# Designing a minibinder against a TerB family protein

The binder covers a helical surface of a TerB family tellurite resistance protein from Azospirillum, where two stretches of the target present alanines and methionines among a few charged side chains.

Target sequence: MFLAQLEERQKAAFLVLADTIIRADGAVAHQESAMLAAMKAEMGLSDAVEPDGRSIGDAVSVFDTRPTKIAAMLELIGLSMADGHVHDREASALETLASAFGLPPVEFEVLRNWVVRQFALTREAAVLMAGEI

Starting binder, 80 residues: NNGDDNDGSDIRFLFLLIMFLAEEAKKNGDYEKFKEAIKNLAKQNPSAAEVAEIIVKDHGFDEDDKEIREILLAIIKASQ

Folding the sequences together gives this model.
């Protein structure tokens, strides 16, 4: 949703952060892989584009405004929820990234709750489209 | 609607919507409703075929998802 608004250098840095989240639990779910491919498409990147070798700290530093930090965090939270669960290692990785962005824990919880509501509304739309009202 | 970068903005919404539609179809065993919903989405949203390709091409469905996969492949074929 917010990835098309990123600068090209921020798109490359986002892929580093996204790869970190996906790999946090050691196994990549089908839904997470598909979500990442959809994120690449939103950014105008081919699915063949790989994260570069920069450190997490270097990738975080590329998001130097509040709107881009919030956008990155919302998208990373959404990625971690692609299979309907937030796993313990992914949750820990997200909290670490929020801290690296300088976001207090209460603000991180606001962002997480926003993604939960956004997914719930989209699921309601799917139920309405698929079912009888 | 008049956002500066809206040519990719629908992809993420359509991705979530199609994934949740597939989930509902699997839960209820009602793949005909999924098929009709996807067909209608594809009429109104040119990006629906691109999203279907993303879901099928890179991430494969297991054996339990064969009907979802076949419906998505039909949408991709119809767009070509």
């Amino acid at each position: 949703m917010f990835l098309a608004q990123l600068e090209e250098r921020q798109k490359a840095a986002f892929l580093v952060l996204a790869d970190t989240i996906i790999r946090a639990d050691g196994a990549v779910a089908h839904q997470e892989s598909a979500m990442l491919a959809a994120m690449k498409a939103e950014m105008g990147l081919s699915d063949a584009v790989e994260p570069d070798g920069r450190s997490i700290g270097d990738a975080v530093s590329v998001f130097d405004t509040r709107p881009t930090k919030i956008a990155a965090m919302l998208e990373l939270i959404g990625l971690s929820m692609a299979d309907g669960h937030v796993h313990d290692r992914e949750a820990s990785a997200l909290e670490t990234l929020a801290s690296a962005f300088g976001l207090p824990p209460v603000e991180f919880e606001v962002l997480r709750n926003w993604v939960v509501r956004q997914f719930a509304l989209t699921r309601e739309a799917a139920v309405l489209m698929a079912g009888e009202i | 609607n008049n956002g500066d970068d809206n040519d990719g903005s629908d992809i993420r919404f359509l991705f979530l919507l199609i994934m949740f539609l597939a989930e509902e179809a699997k839960k209820n065993g009602d793949y005909e409703k999924f098929k009709e919903a996807i067909k209608n989405l594809a009429k109104q949203n040119p990006s629906a075929a691109e999203v279907a390709e993303i879901i099928v091409k890179d991430h494969g469905f297991d054996e339990d998802d064969k009907e979802i996969r076949e419906i998505l492949l039909a949408i991709i074929k119809a767009s070509q």

All structures and outcomes here are computer predictions, untested by experiment. Every swap is made in the binder, and each trial is compared with the parent, the best design so far.

## Trial 1: L16I, E23I

Problem. What do L16I and E23I, both in helix 1, do to binding?

Solution. They are predicted to impair it. I16 keeps the leucine's contact with target F119 and adds M35 and T122, but I23 cannot form the glutamate's salt bridge to target R123. That loss may be the cost, although binder E24 picks up the bridge.

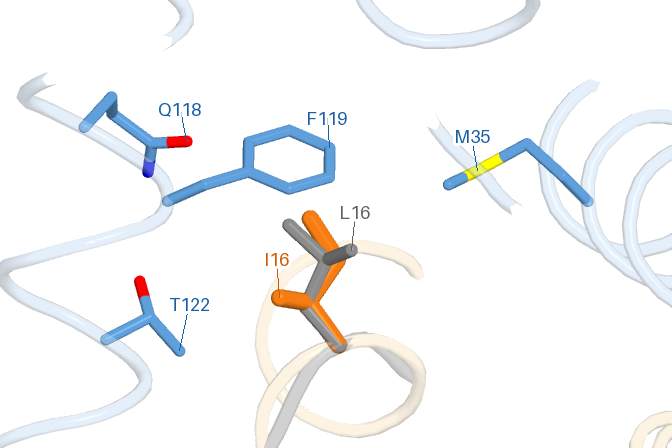
L16I near target M35, F119 and T122, with the old side chain gray, the new one orange and target residues blue. Only one of the repeated predictions is pictured each time, with dashes for its possible hydrogen bonds; the text follows the consensus of the predictions, so the two can differ.

## Trial 2: L17S, L21W

Problem. How does helix 1 take L17S with L21W?

Solution. Predicted affinity is far lower, and no reliable pose emerges. In the parent, L17 lies against target T122, A125, A126 and M129, and L21 against A126. Serine probably leaves a gap, while tryptophan may crowd its site.

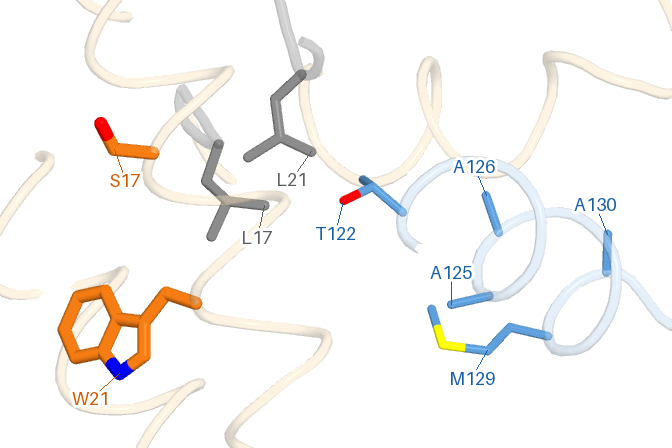
L17S and L21W beside target T122, A125, A126 and M129.

## Trial 3: I11L, M19F, H59Y

Problem. What follows from I11L and M19F in helix 1, plus H59Y in a loop?

Solution. The swaps are predicted to destabilize the complex. Residue 11 shifts from target A38 and A41 to A41 and E42, while F19 and Y59 both press on target Q31, the tyrosine adding a hydrogen bond. Binder R12 loses packing against target A38 and E42, but the contacts single out no cause.

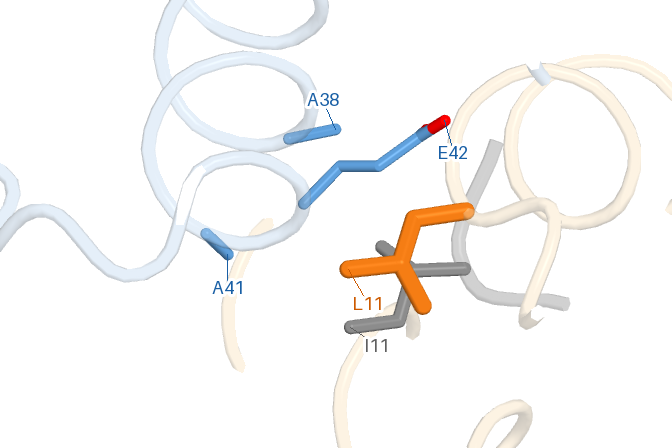
I11L beside target A38, A41 and E42.

## Trial 4: F15D, F20L

Problem. F15D and F20L replace two aromatic rings in helix 1. What happens?

Solution. Predicted affinity falls sharply, leaving the pose uncertain. F15 normally covers target A34, M35 and A38, a nonpolar patch ill suited to aspartate. F20 spans target F119, T122 and R123, which leucine may fill less well.

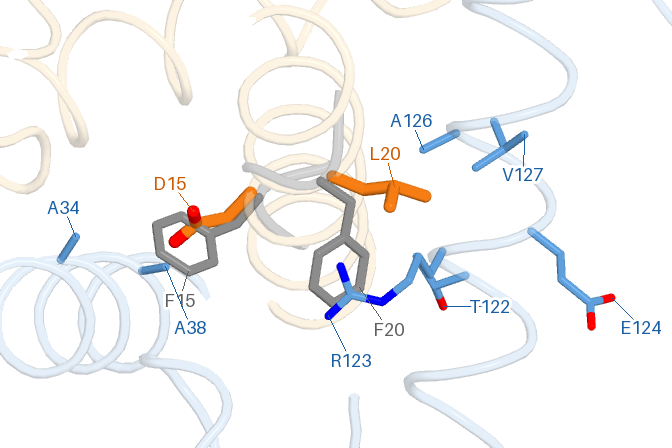
F15D and F20L overlaid on the parent's pose, near target A34, A38, T122 and R123.

## Trial 5: I11L, R12I, H59I

Problem. How does I11L fare alongside its neighbor R12I and the loop swap H59I?

Solution. The set is predicted to improve binding and becomes the parent. I12 gives up arginine's salt bridges to target E42 and E75 but still packs against A38 and M39, and both L11 and I12 make backbone hydrogen bonds to E42. Where H59 only grazed target H30, I59 rests on H30 and A34. Nonpolar packing seems to outweigh the lost charge pairs.

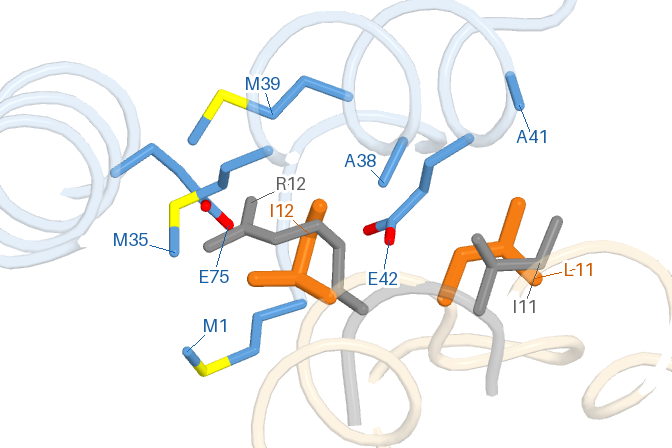
R12I and I11L near target A38, M39, A41, E42 and E75.

## Trial 6: D58N, G60E

Problem. What is the effect of D58N in helix 3 and G60E in the following loop?

Solution. They are predicted to stabilize the complex, and both are carried forward. Neutral N58 removes a likely repulsion with target D47 and touches S33 as well as A34. E60 packs against target H30, which glycine scarcely reached, and forms a backbone hydrogen bond with it. Either swap could be responsible.

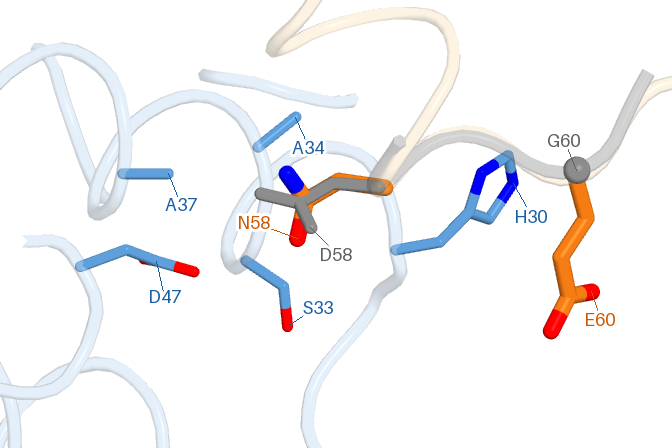
D58N and G60E near target H30, S33, A34 and D47.

## Trial 7: S9R, F20E, I59Q

Problem. What comes of F20E in helix 1 with the loop swaps S9R and I59Q?

Solution. Predicted affinity is much lower. E20 forms a salt bridge with target R123, but the ring's contacts with F119 and T122 vanish, as does binder E23's bridge. Q59 keeps target Q31 but loses H30 and A34, and residue 9 stays peripheral. One new charge pair apparently cannot repay these losses.

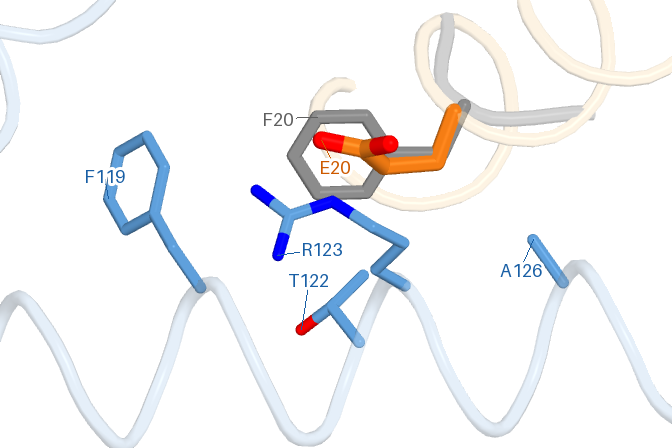
F20E beside target F119, T122 and R123.

## Trial 8: F20V, L41I, I54L

Problem. F20V, L41I and I54L alter one residue in each helix. How does binding respond?

Solution. They are predicted to impair it severely, with no dependable pose. Valine probably cannot cover the area F20 does, though I54L also alters a residue lying on target A37 and A38. Binder L41 has no persistent target contact to lose.

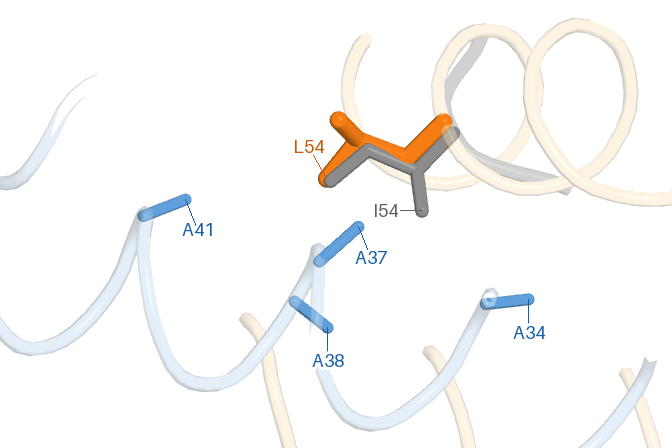
I54L near target A34, A37, A38 and A41.

## Trial 9: S9G, L41P

Problem. What do S9G in a loop and L41P in helix 2 do?

Solution. They are predicted to destabilize the complex greatly. Residue 9 merely brushes the target and residue 41 makes no lasting contact, before or after, yet binder E60 loses its hydrogen bond to target H30. Proline may distort helix 2 and so disturb the interface indirectly.

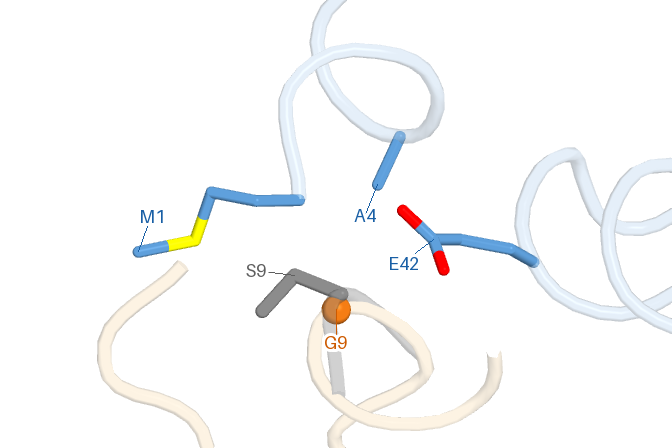
S9G near target M1, A4 and E42.

## Trial 10: S9L, I12V

Problem. How does the loop swap S9L combine with I12V in helix 1?

Solution. Predicted affinity is essentially unchanged, so the parent stays. L9 drifts clear of the target. The smaller V12 keeps target M39 and the backbone hydrogen bond to E42, and touches A38, while binder L11 loses its own bond to E42.

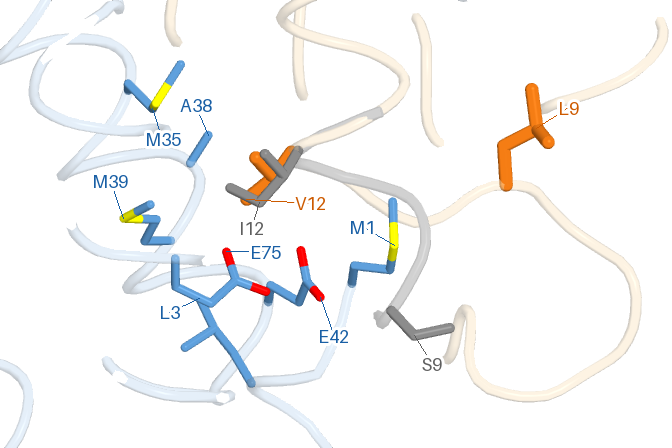
I12V and S9L near target A38, M39 and E42.

## Trial 11: I12V, A37I

Problem. What if I12V is paired with A37I in helix 2?

Solution. Predicted affinity is higher, and this variant becomes the parent. V12 nestles against target M35, A38 and M39. I37 packs on target M129, which alanine hardly reached. Since I12V brought no gain alongside S9L, the longer side chain at 37 is the likelier contributor, though it is never tested alone.

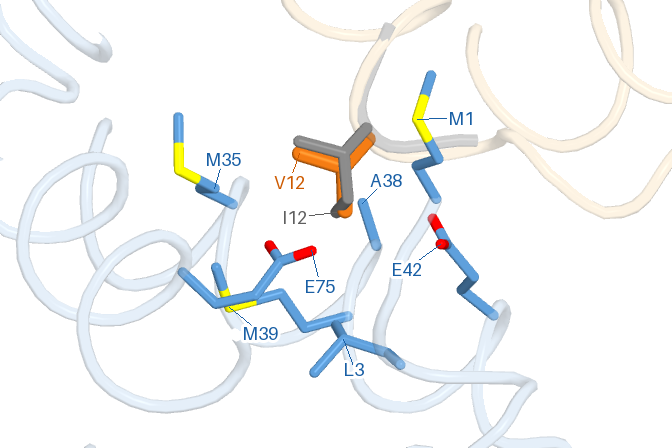
I12V beside target M35, A38, M39 and E42.

## Trial 12: N2L, F15N, E24I

Problem. What results from N2L near the N-terminus with F15N and E24I in helix 1?

Solution. A large drop in affinity is predicted, and the binder has no clear placement. The parent's F15 sits on target A34 and M35, and its E24 on A126, V127 and A130, whereas N2 only skims M129. Small, polar asparagine seems a poor substitute for the ring.

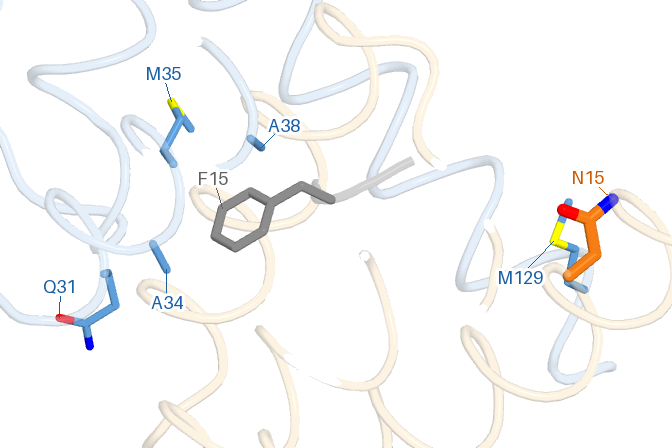
F15N overlaid on the parent's pose, near target A34, M35 and A38.

## Trial 13: F15N, L16T

Problem. How do the adjacent helix 1 swaps F15N and L16T fare?

Solution. They are predicted to impair binding heavily, and no trustworthy pose is found. Both original residues touch target M35, and L16 also reaches F119. Two smaller, more polar side chains probably leave this greasy surface poorly covered.

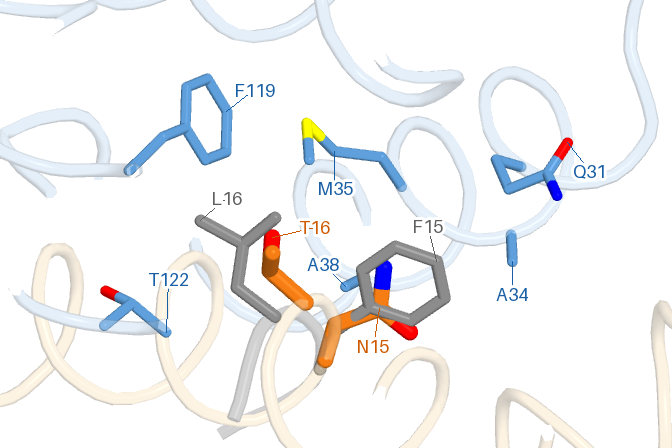
F15N and L16T near target A34, M35 and F119.

## Trial 14: D5Y, L16T

Problem. What happens when L16T accompanies the loop swap D5Y?

Solution. Predicted binding holds about level, and neither swap is kept. T16 trades target M35 and F119 for T122, while residue 5 stays off the interface. This tolerance points to F15N as the main liability in trial 13.

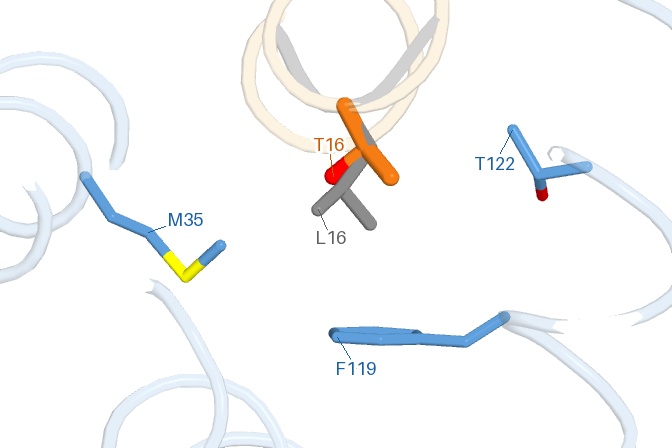
L16T beside target M35, F119 and T122.

## Trial 15: F15N, E24I

Problem. What do F15N and E24I do without N2L?

Solution. The pair is predicted to destabilize the complex drastically, again without a credible pose, so the drop does not require N2L. Losing the ring on target A34 and M35 is the common thread, though E24I could add harm beside target V127.

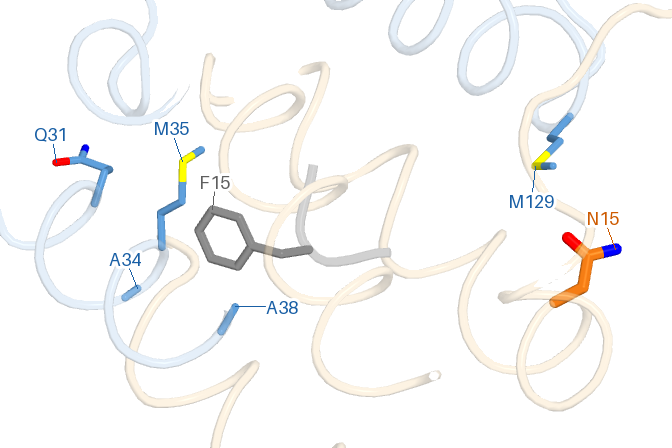
F15N superimposed on the parent's pose, near target Q31, A34 and M35.

## Trial 16: D5Y, F13Q

Problem. How does F13Q in helix 1 fare with D5Y?

Solution. Predicted affinity barely moves, and the parent stands. F13 packs against target T122, whereas Q13 hydrogen bonds to Q118 and T122. These polar partners plausibly let an amide stand in for the ring. Y5 again makes no regular contact.

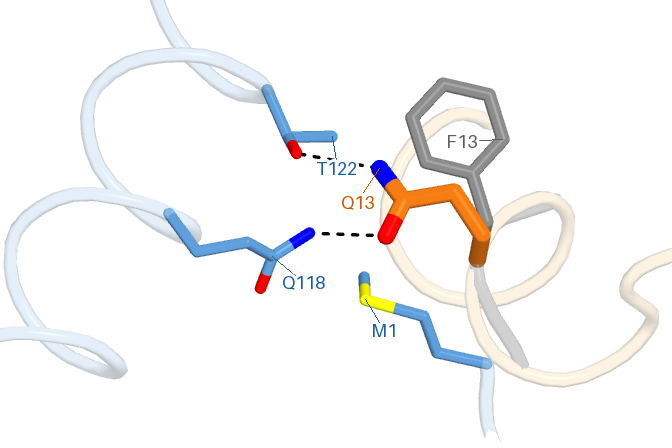
F13Q beside target Q118 and T122.

## Trial 17: F13Q, E23D

Problem. What does F13Q do together with E23D, farther along helix 1?

Solution. No appreciable change in binding is predicted, so neither is adopted. Q13 makes the same hydrogen bonds, and the shorter D23 preserves the salt bridge to target R123. Charge seems to matter more than length here.

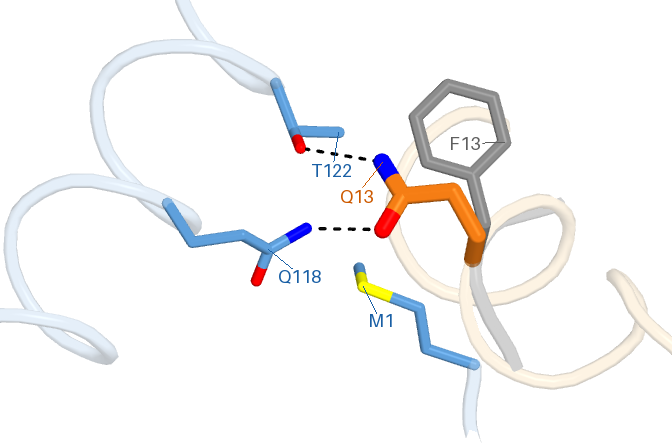
F13Q near target M1, Q118 and T122.

## Trial 18: N1S, D5Y

Problem. What is the effect of N1S and D5Y in the N-terminal loop?

Solution. The complex is predicted to be about as stable as before, and the parent is retained. Neither position engages the target consistently, with either side chain.

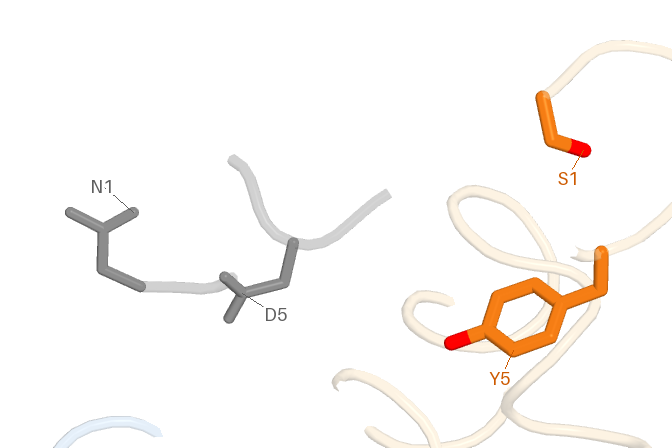
N1S and D5Y, with the parent overlaid on the new pose and no target residue close enough to draw.

## The resulting design

The best design comes from trial 11. It differs from the start by I11L, R12V, A37I, D58N, H59I and G60E, and has a confidently modelled interface and far higher predicted affinity.

Final binder: NNGDDNDGSDLVFLFLLIMFLAEEAKKNGDYEKFKEIIKNLAKQNPSAAEVAEIIVKNIEFDEDDKEIREILLAIIKASQ

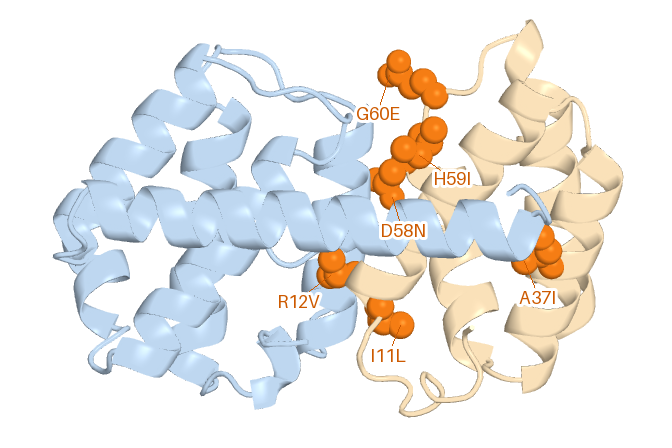
The final complex, with the target pale blue, the binder pale orange and the changed side chains as orange spheres.

## What this target wants

The predictions favor a largely nonpolar helix 1: F15 on target A34 and M35, F20 across target F119, T122 and R123, and L17 and L21 on target A126 and M129. Every variant replacing one of these has far lower predicted affinity, though each also carries other swaps.

Around that core, they favor aliphatic residues at binder 11 and 12 near target A38 to E42, isoleucine at 37 against target M129, and isoleucine at 54 over the target's alanines. An acid at binder 23 suits target R123, while neutral N58, nonpolar I59 and E60 suit the target's H30 to A34 stretch.

Binder positions 13 and 16 accept the polar residues tried, and 1 and 5 appear indifferent. The predictions argue against shrinking or charging the rings at 15 and 20, putting proline in helix 2, and trading broad nonpolar packing for a single salt bridge.